Editing a minibinder against an HNH domain-containing protein

A tryptophan on one of the target's helices marked the site, alongside two phenylalanines and several charged side chains. The target was a bacterial HNH domain-containing protein and the binder an 83-residue helical minibinder. All structures and changes in binding were computed, not measured.

Target: MSGTCELCGRERELTFHHLIPRTTHRNKWFKKNFTRDELNRGLDLCRDCHSAIHTFIPNEKHLGRDFNTREKLLEHPELARFVEWVAHRGGKQRYRMRGGAPRR

Starting binder: QTLEELLAALESLASKEPGEDSAPFFLAYERLRRSRKPSKAKLKELLRFLKRYYRRNRSRMDRSYAEEFRKLIRAFEEYIRSQ

This is the structural model for those sequences.
């Protein structure tokens, strides 16, 4: 599915990123602090941006607790610089992805 | 400069990454670029990361990219030895 990446703005194949990772949805604190609708919110991201979130913020509870909106994600200095960097590299797709969407 | 050569090689590999997964290379690039004199420990951490990435993704790499990647790993090892 192609579209505009909600972090870098490039036109790419998109994957869905849960702002609050699915692995945390059964955690008592997350269930208490977020509605079902909030737990299911996410962004449609290109593979670069989706993978970058988990690369820079690998702890999923930390990600879901402290970076659970688009705006908070962009407050992360390294992620913000990455998003700027890929945006300036243009939209050329050099090869096809295999395997489909990331599981996280 | 050897450090500058590593930075150029990291950027080259990131721009050619076959699975649209350039974040690990950008992370390595940015952390190395921001450091005027990266510690040996930090360099070894980055090297371990690069080796793990290569191992996990080798099957998706064409021959030319894989060779370039191995050259980068060797260059990293040489640089660390000289520090």
């Amino acid at each position: 599915m192609s579209g505009t990446c909600e972090l870098c703005g490039r036109e790419r194949e998109l994957t869905f990123h849960h702002l609050i990772p699915r692995t945390t949805h059964r955690n008592k604190w997350f269930k208490k602090n977020f509605t079902r609708d909030e737990l299911n919110r996410g962004l449609d991201l290109c593979r670069d941006c989706h993978s970058a979130i988990h690369t820079f913020i690998p702890n999923e509870k930390h990600l879901g607790r402290d970076f659970n909106t688009r705006e908070k994600l962009l407050e992360h200095p390294e992620l913000a610089r990455f998003v700027e960097w890929v945006a300036h590299r243009g939209g050329k797709q050099r090869y096809r992805m295999r395997g489909g969407a990331p599981r996280r | 400069q050897t450090l500058e050569e590593l930075l150029a090689a990291l950027e080259s590999l990131a721009s050619k990454e076959p699975g649209e997964d350039s974040a690990p290379f950008f992370l390595a690039y940015e952390r190395l670029r921001r450091s005027r004199k990266p510690s040996k420990a930090k360099l070894k951490e980055l090297l371990r990361f690069l080796k793990r990435y290569y191992r996990r993704n080798r099957s998706r790499m064409d021959r030319s990219y894989a060779e370039e990647f191995r050259k980068l790993i060797r260059a990293f090892e040489e640089y660390i030895r000289s520090q």

Initially, binder A14 in helix 1 and S22, A23, F26 and L27 in helix 2 covered the patch around target F56, F82 and W85. Binder E30 paired with target R81, and binder R31 and R34 with target E78. Every edit was made to the binder.

E68->D + F69->Q + K71->A strengthened predicted binding and became the current lead. These helix 4 positions made no lasting target contact before or after, so the effect was probably indirect. The binder shifted, its E20 reaching target R96 and its S59 forming a backbone hydrogen bond to target R98.

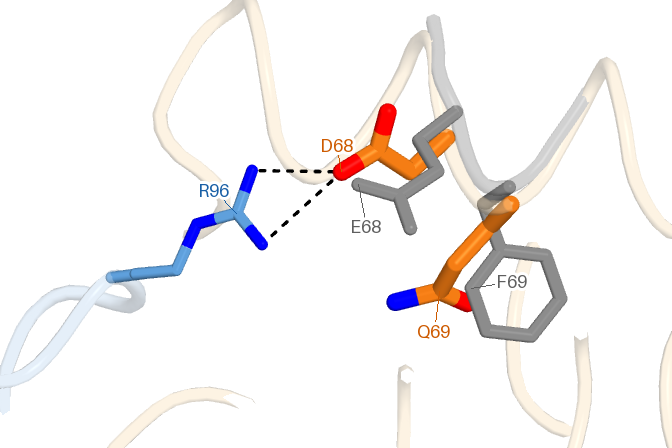
E68->D + F69->Q with target R96, the old binder overlaid on the new pose, showing old side chains in gray, new ones in orange and the target's in blue. The close-ups each come from a single predicted structure, whose polar contacts are dashed; the text goes by what most predictions agree on, which may be fewer bonds.

The F26->I + R60->D + D68->E design was predicted to bind worse than the current lead. In a different pose, isoleucine kept target F82 and W85 but traded R81 for Y95. Aspartate in helix 3 lost the arginine's hold on target M97 and R98, while position 68 stayed out of contact. Either loss could have mattered.

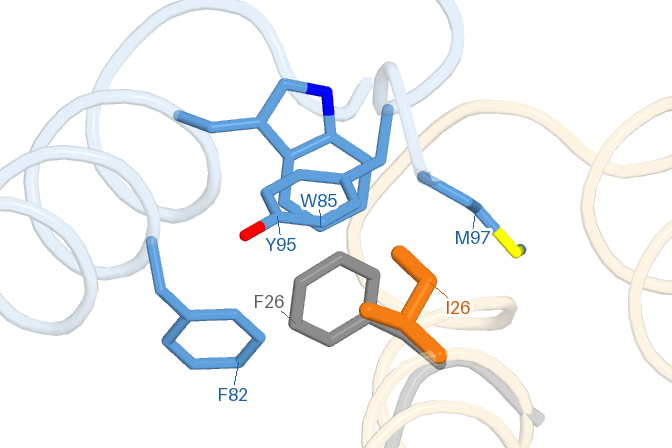
F26->I with target F82, W85, Y95 and M97.

The A14->E + G19->T edits greatly reduced predicted affinity, leaving no reliable pose. Alanine had rested against target W85, and the loop glycine had grazed target D48 and Y95. A charge beside the indole, or a less flexible loop, may have been responsible.

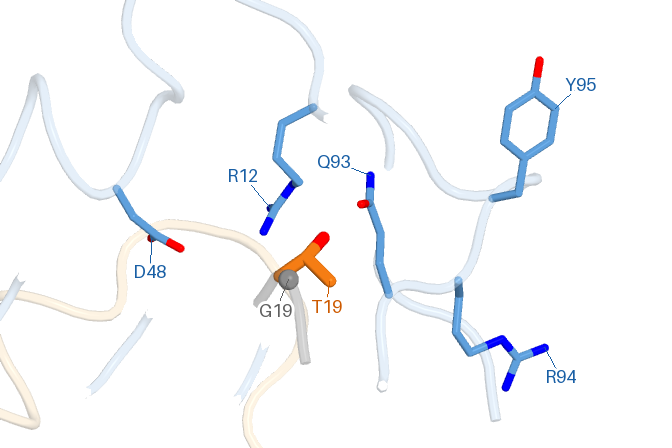
G19->T with target R12, D48 and Y95.

P18->Q + R31->K + D62->Y yielded a far looser modelled binder that could not be placed with confidence. Binder P18 had brushed the target loop around R89, binder R31 had paired with target E78, and binder D62 had shared a backbone hydrogen bond with target R96. The three effects could not be separated.

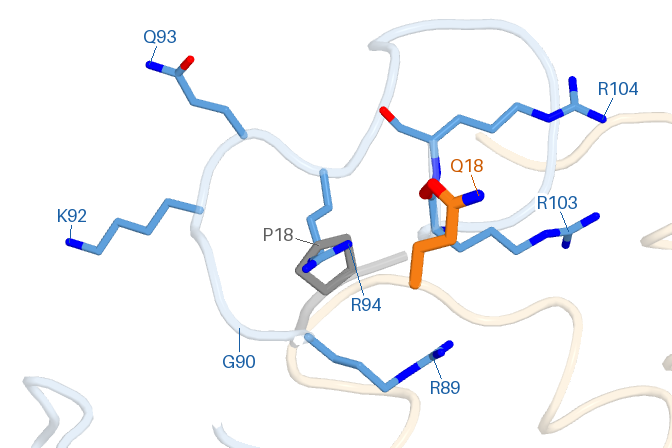
P18->Q with target R89, K92, Q93 and R94.

Against the current lead, E20->G + Y65->F was predicted to bind tighter, and both edits were kept. Glycine exchanged a salt bridge with target R96 for a backbone hydrogen bond to target R47, while position 65 in helix 4 left target M97. Binder A14 and E17 gained contacts with target R89, perhaps because a more flexible loop let the binder resettle.

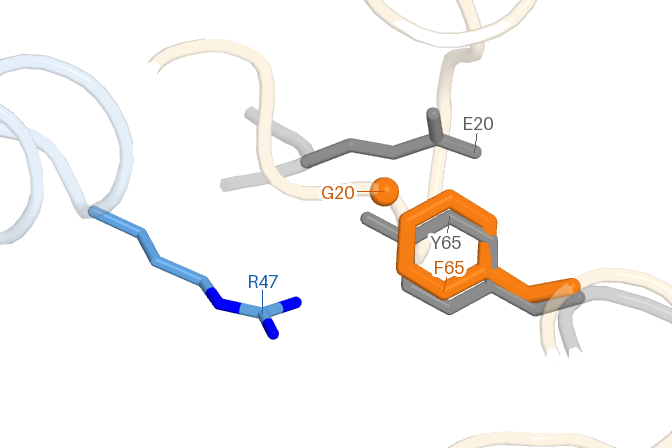
E20->G + Y65->F with target R47.

According to the model, K16->G + D21->F decreased binding. Glycine at the end of helix 1 only skimmed target R94. Phenylalanine removed a repulsion with target D48, but gave up a hydrogen bond to target S51 and found little packing in return. Binder E17 also lost target R89.

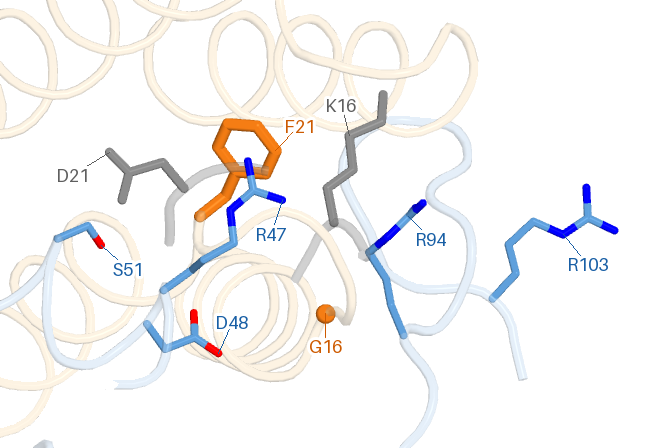
K16->G + D21->F with target D48, S51 and R94.

K16->I + F26->Y + R31->P sharply weakened predicted binding, and no dependable pose emerged. Binder F26 had nestled among target R81, F82, W85 and M97, where a hydroxyl might be costly to bury. Proline could not form the salt bridge to target E78 and probably distorted helix 2.

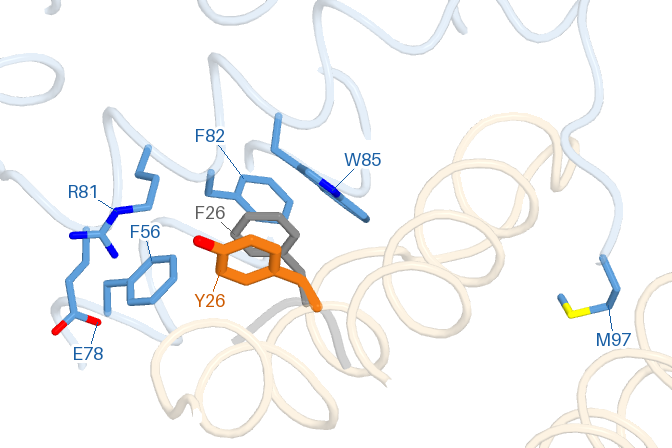
F26->Y with target R81, F82, W85 and M97.

For S15->E + E30->R, the modelled interface was far worse. Glutamate in helix 1 gained a salt bridge with target R89, but binder E17 lost its bridges to target R12 and R89. At position 30, attraction to target R81 became a meeting of positive charges, a plausible source of the loss.

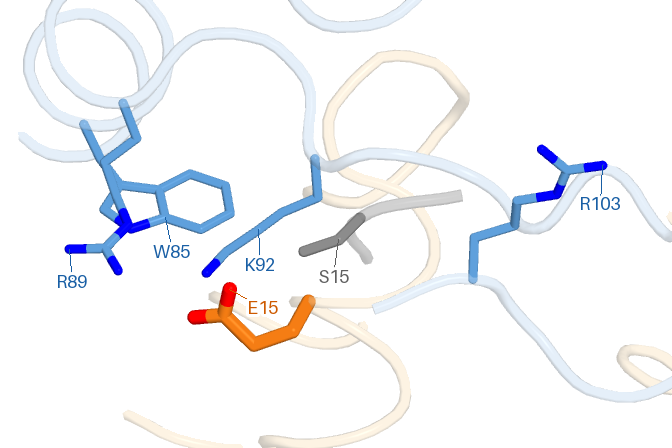
S15->E with target W85, R89 and K92.

The S22->W + R33->Q edits cut expected affinity steeply and left the pose uncertain. Serine had hydrogen-bonded to target D48 and R89 while tucked against target F82 and W85, probably leaving no room for tryptophan. Removing the binder arginine's charge from beside target R81 did not compensate.

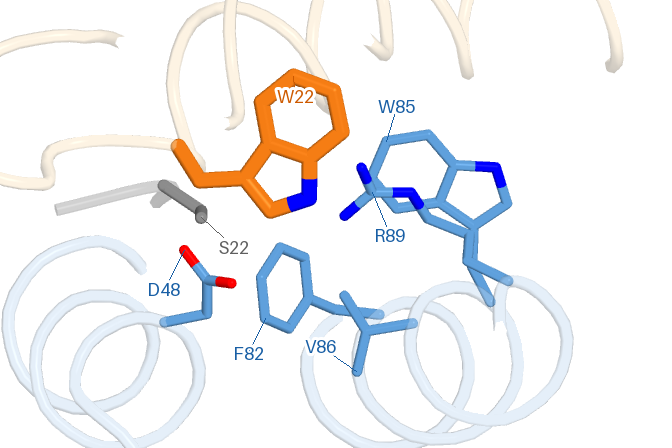
S22->W with target D48, F82, W85 and R89.

K16->R + F26->K + R31->W gave a much looser predicted binder with no trustworthy placement. Lysine replaced the ring that had occupied the target's aromatic patch, and tryptophan removed the charge facing target E78. Both looked chemically mismatched, whereas position 16 had held no steady contact.

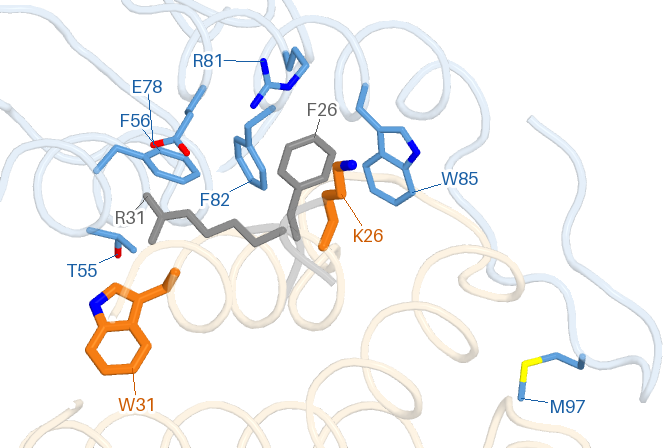
F26->K + R31->W with target E78, R81, F82 and W85.

Compared with the current lead, A23->L + F26->Y bound far more weakly in the model. Leucine kept alanine's neighbours and added target D48 and F56, but tyrosine lost target R81 and M97, and binder A14 and E17 let go of target R89. The extra bulk may have pushed the binder out of its seat.

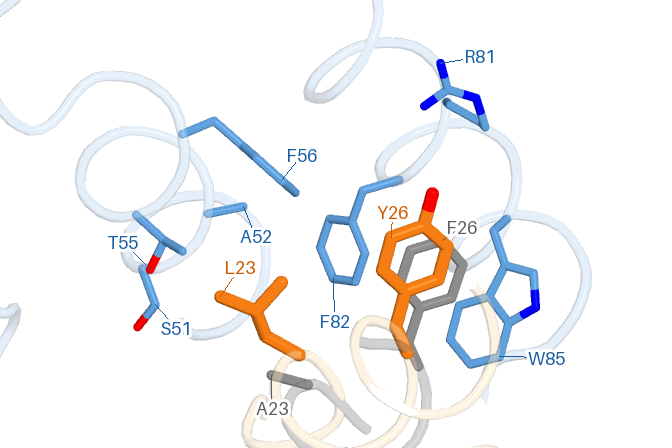
A23->L + F26->Y with target A52, T55, F56, F82 and W85.

As modelled, G19->D + D21->Y + L27->R decreased binding heavily. In a different pose, aspartate paired with target R12 but sat near the like-charged target D48, and tyrosine swapped the hydrogen bond to target S51 for packing against W85. Arginine retained target F56 and paired with target E78. The new salt bridges apparently did not repay the rearrangement.

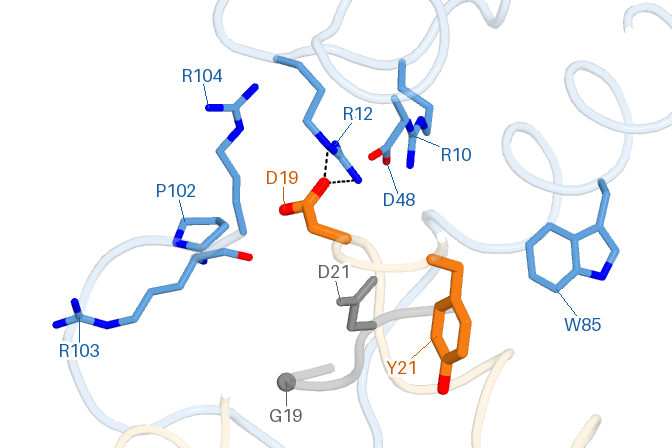
G19->D + D21->Y with target R12, D48 and W85.

A14->P + Y29->I greatly weakened computed binding, without a settled pose. Alanine had touched target W85 and made a backbone hydrogen bond to target R89, while tyrosine in helix 2 had leaned on target M97. Proline, lacking an amide hydrogen, may have disrupted helix 1.

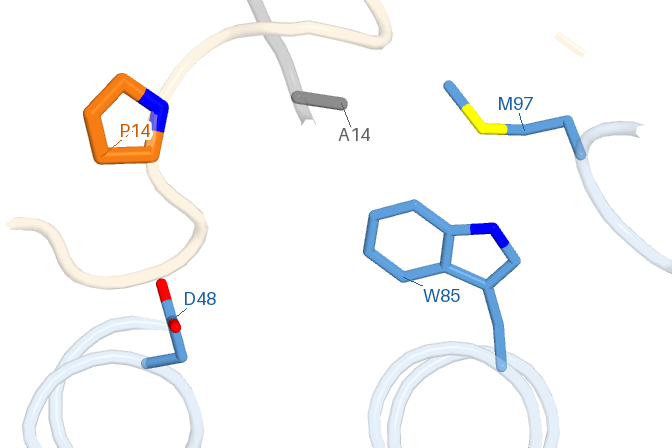
A14->P overlaid on the earlier pose, with target D48, W85 and M97.

The E17->P + A23->M design was expected to bind much worse, and its placement was unresolved. The loop glutamate had formed salt bridges with target R10, R12 and R89. Alanine had fitted among target S51, A52, T55 and F82, where methionine, like leucine earlier, was possibly too large.

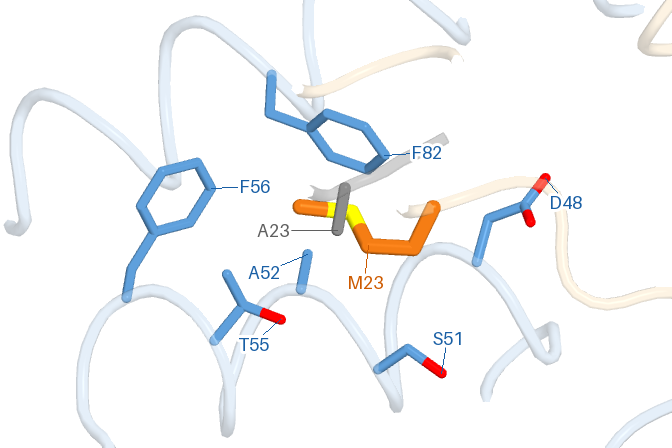
A23->M with target S51, A52, T55 and F82.

The K16->G + E30->D edits enhanced predicted affinity and were carried forward. The shorter aspartate kept the salt bridge to target R81 and now lay against it, despite approaching the negative target E78. Binder R31 and R34 packed against target E78 and R81 respectively, though binder E17 lost its salt bridges to target R12 and R89. Glycine made no steady contact, so closer seating of helix 2 was a likely explanation, although neither edit was tested alone.

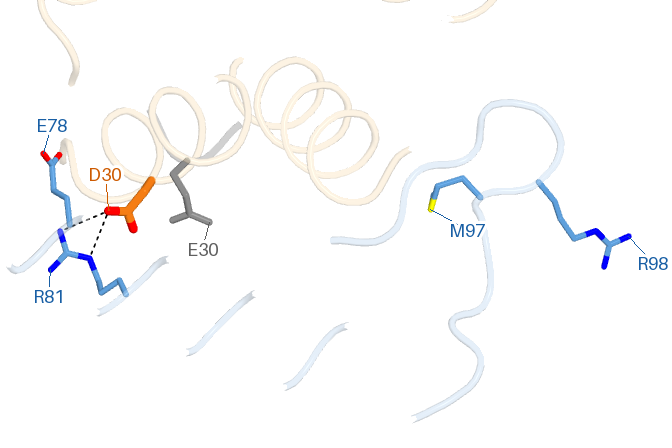
E30->D with target E78 and R81.

E17->A + G19->E + D21->F yielded a tighter predicted binder, which became the current lead. Alanine, replacing a nearly idle glutamate, made a backbone hydrogen bond to target R89. The new glutamate lay along target R47, though near the like-charged D48. Phenylalanine again surrendered target S51, but this time found the hydrophobic target M97. Binder G16 gained backbone hydrogen bonds with target R94 and Y95, suggesting that the whole loop region had refitted.

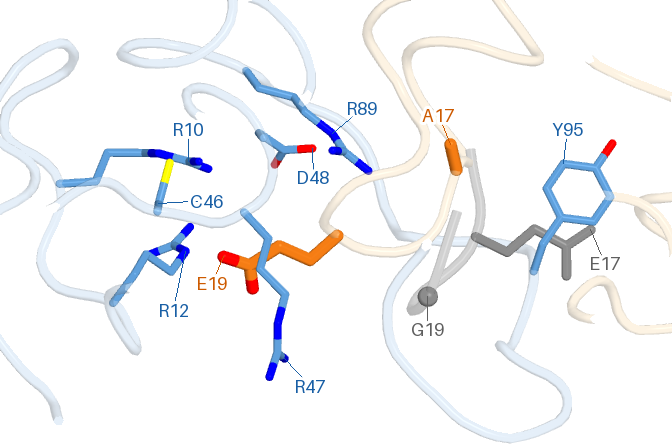
E17->A + G19->E with target R47, D48, R89 and Y95.

Relative to the current lead, P18->I + D68->I was predicted to bind far more weakly. Proline had rested against target Y95, R96 and M97, none of which its replacement held, and binder F21 also lost M97. Position 68 still touched target Y95 but no longer hydrogen-bonded to it. Both edits plausibly loosened the grip on this target loop.

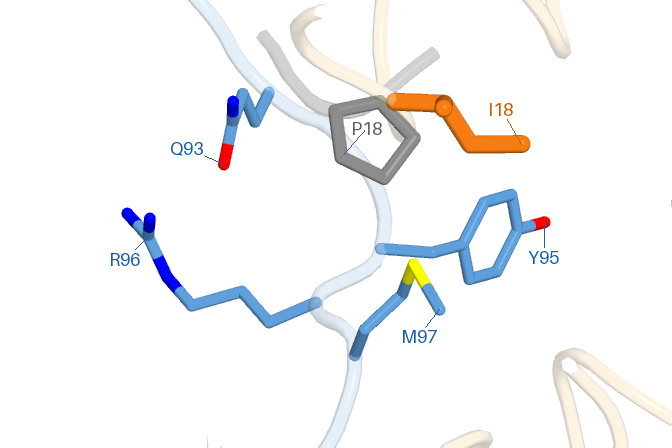
P18->I with target Y95, R96 and M97.

The best design, predicted to bind far better than the start, carried K16->G + E17->A + G19->E + E20->G + D21->F + E30->D + Y65->F + E68->D + F69->Q + K71->A, and its interface was modelled with confidence.

Final binder: QTLEELLAALESLASGAPEGFSAPFFLAYDRLRRSRKPSKAKLKELLRFLKRYYRRNRSRMDRSFAEDQRALIRAFEEYIRSQ

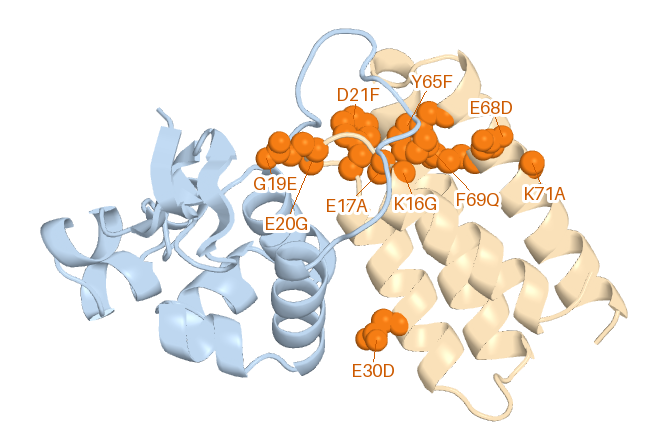
The final complex, with the target pale blue, the binder pale orange and side chains that differ from the start as orange spheres.

The predictions favored a binder with small residues at A14, S22 and A23 and hydrophobic ones at F26 and L27, together covering target F56, F82 and W85. Beside that patch, they favored an acid at binder position 30 facing target R81 and arginine at 31 facing target E78. The target's R94 to R98 loop was held by backbone hydrogen bonds from binder G16, R60 and D62, rings at P18, F21 and F65, and a hydrogen bond from D68, although F21 appeared useful only in a suitable loop.

The predictions argued against bulk at binder positions 22 and 23, replacing F26 or P18, a positive charge at 30, and proline in the contacting helices. Since every design combined edits, these single-position preferences remained inferences.